# Varying a nanobody against a DUF2249 domain-containing protein

The target is a DUF2249 domain-containing protein from Pseudomonadota.

Target sequence: MAPAWLEDGIAHIDVRSLPPPEPLVAILRRIRELRTGDSLIVHHNRVPVLLFPELAEIGWEAEQIPAPAGEVRLLLRAAP

Starting nanobody, numbered sequentially along its chain: QWQLVESGGGLVQAGGSLRLSCTASGFDLEFLDVAWYRQTAGNEREWVAVIREDGSTKYAKSVKGRFTISRDNAKNTVYLQMNSLKPEDTAVYYCATELVDPRTNRGSDYWGQGTPVTVSS

Co-folded model of the target and the binder:
Amino acid sequence: MAPAWLEDGIAHIDVRSLPPPEPLVAILRRIRELRTGDSLIVHHNRVPVLLFPELAEIGWEAEQIPAPAGEVRLLLRAAP
Amino acid sequence: QWQLVESGGGLVQAGGSLRLSCTASGFDLEFLDVAWYRQTAGNEREWVAVIREDGSTKYAKSVKGRFTISRDNAKNTVYLQMNSLKPEDTAVYYCATELVDPRTNRGSDYWGQGTPVTVSS
């Protein structure tokens, strides 16, 4: 199971320990648990090229945000 | 080594068509999901289309009905047929895929060099 938590009211998930396709599955499952207007911060070890088509299908988008070296962080939210 | 090479870009008038190719060397595309992205100057790359290993396809809203992604396994190539082109389609187009090392289960993203497309009014 990927670690998932709330930090300052913002949902987080860490998928770095999961082999493909499990990071994608875990991210999409976490999104379904969120309320309207919530964001999700994803902790990954690379920019996941196959996530973006799945987000677009559900009306979401992702933005890369600053992260420590060796980590990629993505802010996911519903597209306007 | 392992690389993707896009080709087929160029200058075309609005309403015209182009077919882009994405050919892999060093690995087979047959059982991989392959996506097309595009990028305009000063902006982030934008997803355009994906063809999945099972042959199913998805498209960004802005291109649905005009673009078609397809695969030719004998040529190790994925195509993007772009019809009814608009000036807004002007961008550098990239293909990309994820490869997984079966020994470590680590994924890596591979991108081509890009092929520029200009659609004039």

All structures and binding changes described here are a computational model's predictions, not experimental observations.

## The CDR loops and the target surface they face

What happens when the binder's Thr97, at the start of CDR3, becomes aromatic in Thr97→Tyr?

Result: Predicted binding is reduced. Threonine only grazes target Val49, and the tyrosine variant cannot be placed reliably on the target. The ring may be too bulky here. The starting sequence remains the working design, the one each variant is built from and compared with.

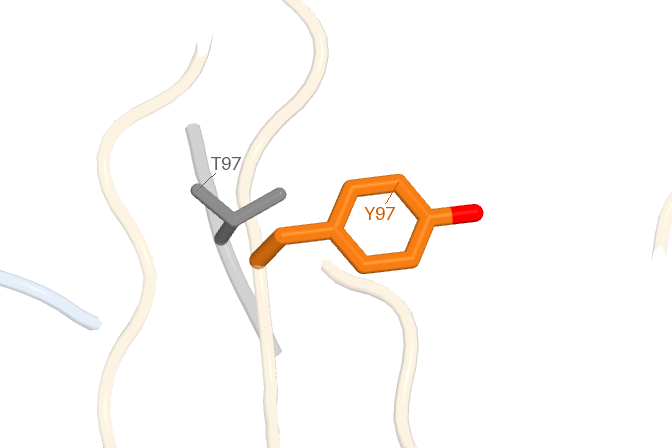
Thr97→Tyr, with the old side chain gray and the new one orange; target residues, blue in close-ups, are too distant to appear here. The close-ups each come from a single predicted structure, whose polar contacts are dashed; the text follows the consensus of the predictions, so the two can differ.

How does the binder fare with two charges removed by Arg52→Ala/Asp109→Gln?

Result: It is expected to be a weaker binder. Arg52 in CDR2 forms a salt bridge with target Glu54. Asp109 in CDR3 forms another with target Arg46, and also rests against target Val49 and hydrogen-bonds to its backbone. The variant has no dependable pose. Losing the salt bridges may matter, but neither replacement can be blamed alone.

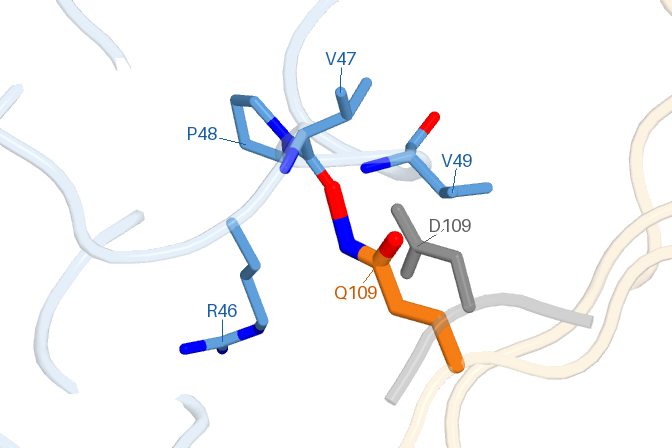
Asp109→Gln beside target Arg46, Val47, Pro48 and Val49.

Does adding a negative charge to CDR3 with Asn105→Asp matter?

Result: Predicted binding is essentially unchanged. The two side chains are similar in shape and both lie against target Pro19, a contact that seems indifferent to the charge. Asn105 stays.

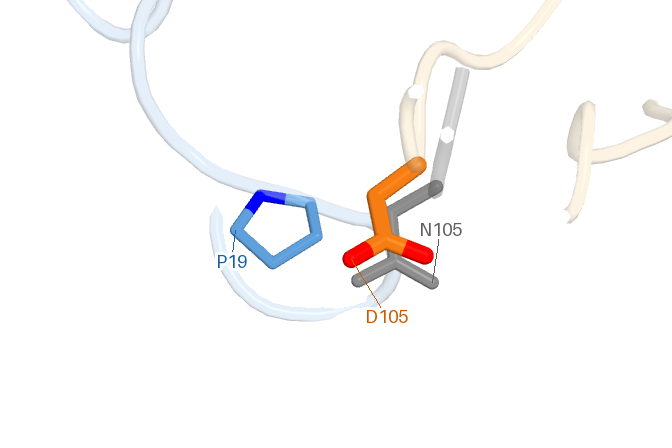
Asn105→Asp beside target Pro19.

What does the hydrophobic replacement Asp33→Leu do in CDR1?

Result: Computed binding goes down. Aspartate sits against target Leu50, which might seem a natural partner for another leucine. Yet the model finds no convincing arrangement for this variant, and the contacts do not explain the loss.

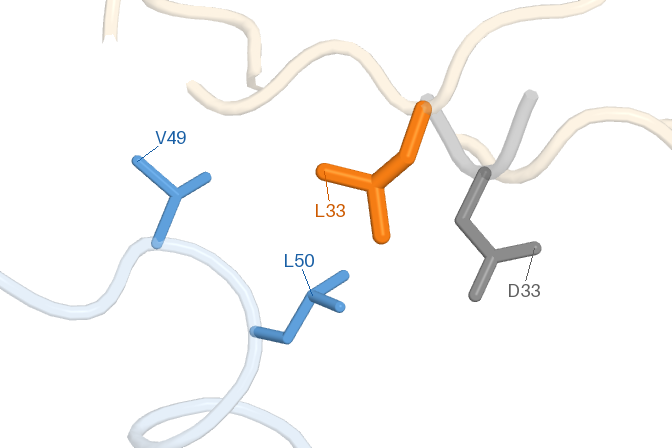
Asp33→Leu near target Val49 and Leu50.

What follows from putting two hydrophobic side chains into CDR3 with Gly107→Leu/Asp109→Phe?

Result: The pair is predicted to be harmful. In the working design, target Arg46 is held by a hydrogen bond from the Gly107 backbone and by the Asp109 salt bridge. The variant's placement is uncertain. Added bulk at either position, or the loss of aspartate's polar contacts, could be responsible.

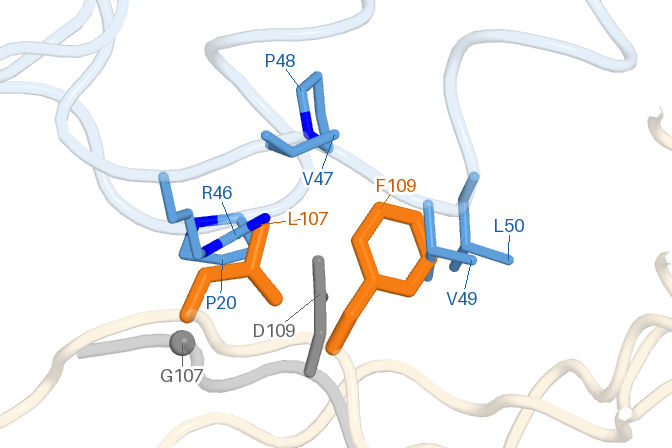
Gly107→Leu/Asp109→Phe laid onto the earlier design's pose, with target Pro20, Arg46, Val47, Pro48, Val49 and Leu50.

What about taking a positive charge out of CDR3 with Arg106→Asn?

Result: The replacement is predicted to be harmless, but brings no gain and is not kept. Neither residue makes lasting contact with the target, which probably explains the indifference.

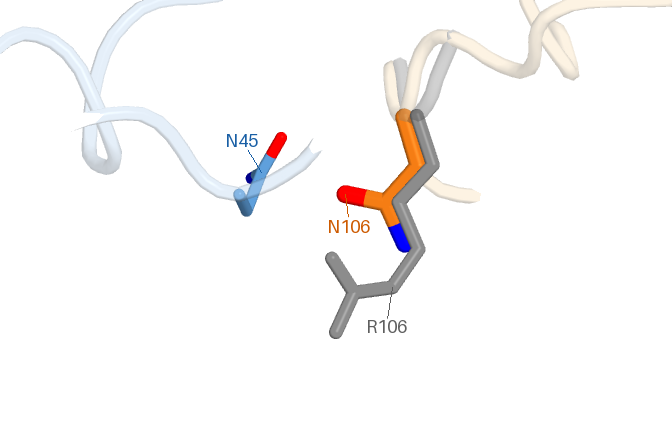
Arg106→Asn near target Asn45.

## Around target Arg46, Val49 and Leu50

What happens when a CDR3 acid becomes its amide in Asp109→Asn?

Result: Predicted binding is greatly improved, and this variant becomes the working design. Asparagine gives up the salt bridge, lies against target Arg46 and Val49, and hydrogen-bonds to the target backbone at Val47 instead of Val49. Unlike a carboxylate, an amide can donate hydrogen bonds as well as accept them. That seems to suit this loop better than a complementary charge does.

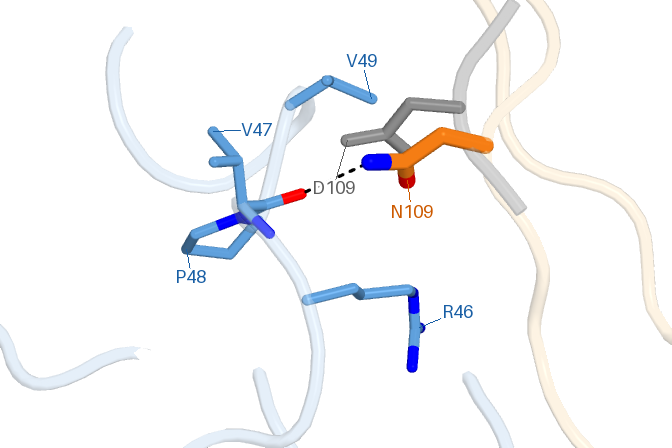
Asp109→Asn beside target Arg46, Val47, Pro48 and Val49.

Does enlarging the neighbouring binder residue with Ser108→Tyr make a difference?

Result: Computed binding stays about level. Tyrosine, like serine, only brushes target Arg46, so the ring appears to add little. The binder's Glu98 picks up a contact with target Leu50, without evident benefit. Ser108 stays.

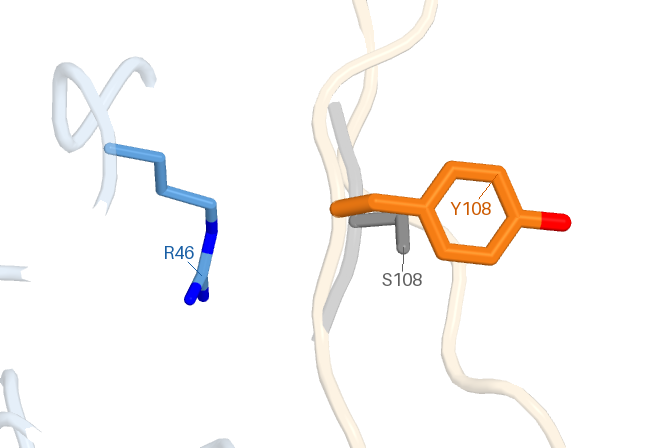
Ser108→Tyr near target Arg46.

How does exchanging charge for hydrocarbon in CDR3 with Glu98→Ile turn out?

Result: Predicted binding is about the same. Glutamate touches target Pro20 and Arg46 and forms a salt bridge with the latter. Isoleucine loses the bridge but touches both residues, along with target Val49 and Leu50. The wider nonpolar contact plausibly makes up for the lost charge. Glu98 is retained.

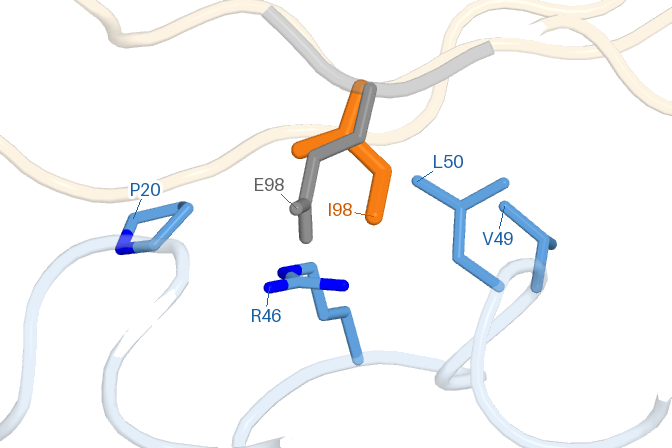
Glu98→Ile among target Pro20, Arg46, Val49 and Leu50.

What if one CDR3 residue shrinks while another grows, as in Glu98→Ser/Gly107→His?

Result: This is expected to be a much weaker binder. Both original residues engage target Arg46, one by a salt bridge and one through its backbone, and no trustworthy complex emerges without them. Serine may be too short or histidine too large, but the pair does not separate these effects.

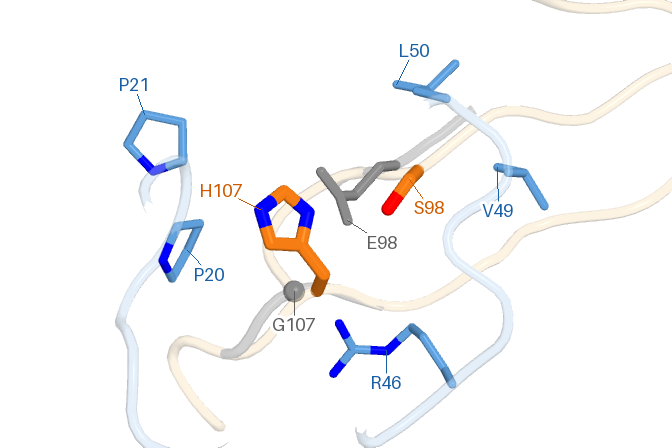
Glu98→Ser/Gly107→His with target Pro20, Pro21, Arg46, Val49 and Leu50.

What does the smaller replacement Gly107→Ser do on its own?

Result: It is predicted to impair binding. The backbone hydrogen bond to target Arg46 disappears, and serine merely skims that residue and target Pro20. The binder's Asn109 stops resting on Arg46, while its Glu98 leaves Pro20 and hydrogen-bonds to the target backbone at Val49 and Leu50. Glycine's small size or backbone freedom probably lets CDR3 seat itself here.

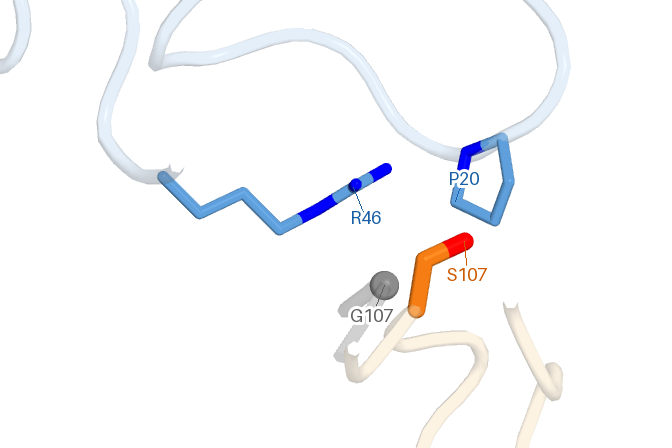
Gly107→Ser near target Pro20 and Arg46.

Back in CDR1, how does the aromatic replacement Asp33→Tyr fare?

Result: It is predicted to be harmless, though no better, and is not carried forward. Tyrosine keeps the contact with target Leu50 and reaches target Val49, while the binder's framework Tyr37 stops leaning on Val49. One contact may simply substitute for the other. Since tyrosine fits, size alone is unlikely to explain the earlier leucine result.

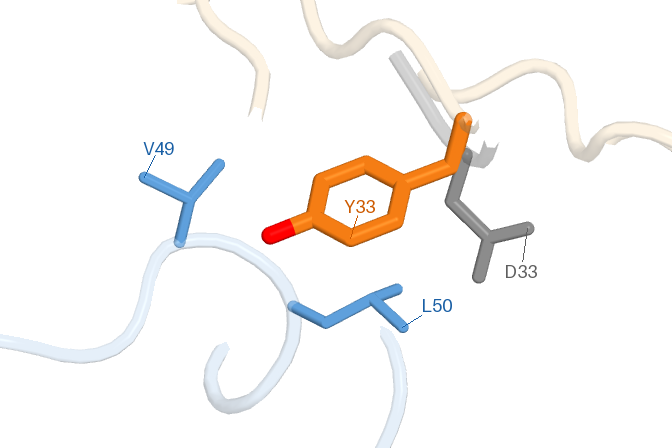
Asp33→Tyr beside target Val49 and Leu50.

What happens when Glu98→Asp keeps the charge but shortens the side chain?

Result: Computed binding goes down. Aspartate retains the salt bridge with target Arg46 but touches target Leu50 instead of Pro20. The binder also loses the Gly107 hydrogen bond to Arg46 and the Asn109 contact with target Val49. Taken with the isoleucine variant, this suggests that shape and packing matter more than charge at position 98.

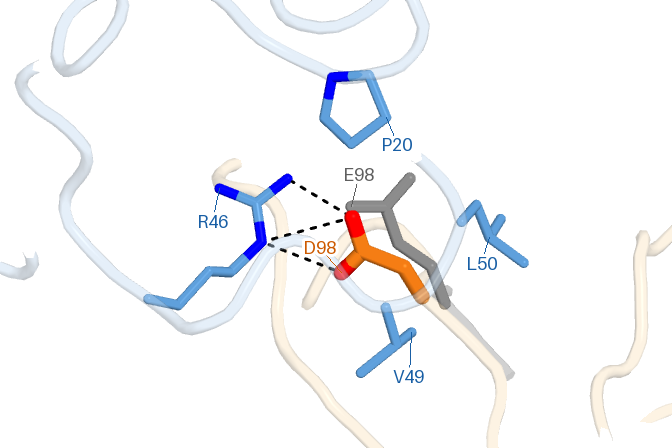
Glu98→Asp among target Pro20, Arg46, Val49 and Leu50.

How does a nonpolar side chain of similar size perform in Asn109→Leu?

Result: Predicted binding is sharply reduced, and the model cannot settle on a bound arrangement. Leucine could in principle lie against target Arg46 and Val49, but its side chain cannot reproduce asparagine's hydrogen bond to the target's Val47 backbone. That polar contact therefore looks important.

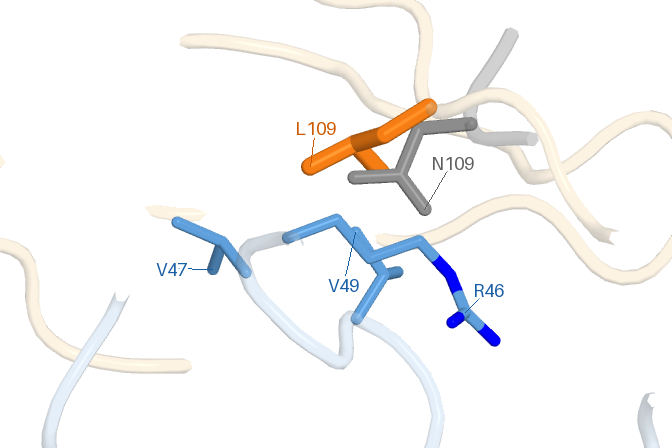
Asn109→Leu beside target Arg46, Val47 and Val49.

## The target helix and the loop leading into it

What does Lys58→Leu do where CDR2 meets the target helix?

Result: It is predicted to be helpful and joins the working design. Just before this replacement, lysine touches target Glu57 and forms a salt bridge with it. Leucine instead spreads across target Pro53, Glu54 and Glu57. The binder's Glu98 also gains contacts with target Val49 and Leu50, including a hydrogen bond to the Val49 backbone. Even an acidic helix offers nonpolar surface, here a proline ring and glutamate methylene groups, and covering it seems worth more than the exposed salt bridge.

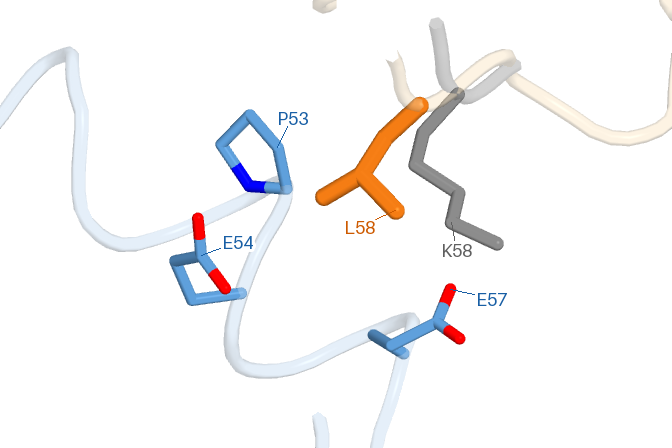
Lys58→Leu beside target Pro53, Glu54 and Glu57.

What is the effect of Ala96→Trp at the base of CDR3?

Result: Computed binding falls steeply. Alanine makes only glancing contact with target Val49, and the tryptophan variant has no reliable docked position. As with tyrosine at binder position 97, a large ring may crowd the base of the loop.

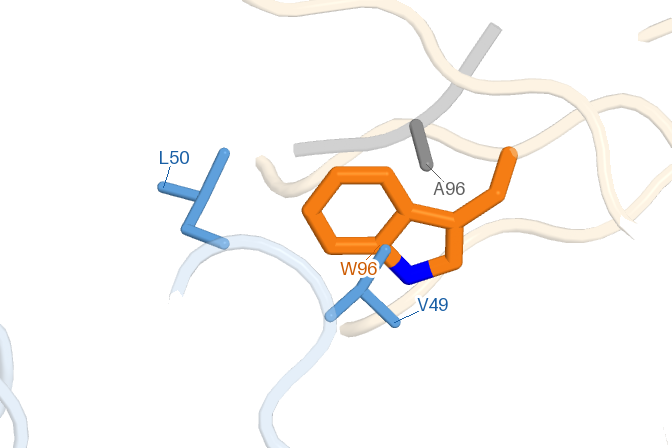
Ala96→Trp near target Val49 and Leu50.

What comes of changing CDR1 and CDR2 together with Asp33→Pro/Glu53→Arg?

Result: Predicted binding is improved, and both replacements are kept. Proline preserves the contact with target Leu50 while removing a negative charge close to target Glu54. Neither glutamate nor arginine at binder position 53 touches the target consistently. Elsewhere, the binder's Gly107 backbone gains a hydrogen bond to target Asn45. Less repulsion from the acidic helix is a plausible reason, but neither replacement can be credited alone.

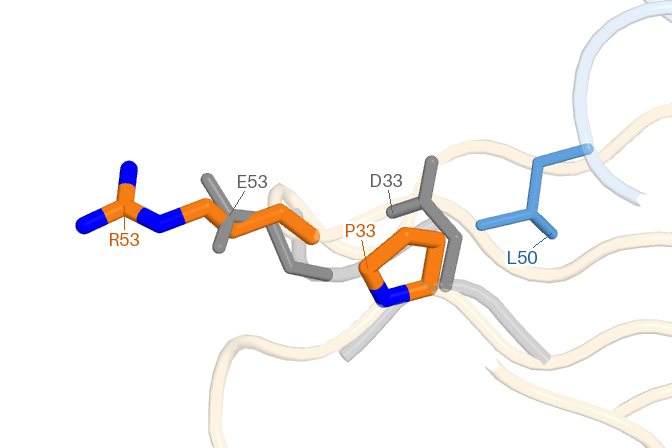
Asp33→Pro/Glu53→Arg with target Leu50.

## The interface as a whole

The best design of the series carries Asp33→Pro/Glu53→Arg/Lys58→Leu/Asp109→Asn. It is expected to be a much stronger binder than the starting nanobody, and its interface is modelled with confidence.

Final sequence: QWQLVESGGGLVQAGGSLRLSCTASGFDLEFLPVAWYRQTAGNEREWVAVIRRDGSTLYAKSVKGRFTISRDNAKNTVYLQMNSLKPEDTAVYYCATELVDPRTNRGSNYWGQGTPVTVSS

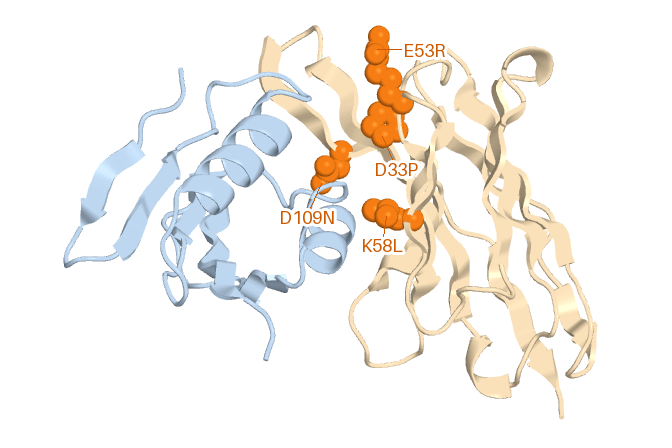
The final complex, with the target pale blue, the binder pale orange and side chains that differ from the start as orange spheres.

At the target loop from Asn45 to Leu50, the predictions favor close fit and backbone hydrogen bonds. The clearest preference is asparagine at binder position 109, which in the final design hydrogen-bonds to target Arg46 and the Val47 backbone. Binder position 107 does best as glycine. Position 98 suits a side chain that spans target Pro20 and Arg46, whether glutamate or isoleucine.

At the target helix, the predictions favor leucine at binder position 58. Nearby, proline at 33 rests on target Leu50 and is favored in combination with arginine at 53.

Several unchanged binder residues complete the modelled interface, though none is varied alone. The aromatic Tyr37 and Trp111 meet target Val49, and Val100 meets target Pro20. The binder's Trp47 and Val50 cover target Pro53, and its Arg52 pairs with target Glu54.

The predictions argue against large rings at binder positions 96 and 97, any added side chain at 107, aspartate at 98, and leucine at 33 or 109. They also suggest judging each salt bridge against the alternatives, since at both 58 and 109 a neutral side chain that fits the surface is favored over a charged one.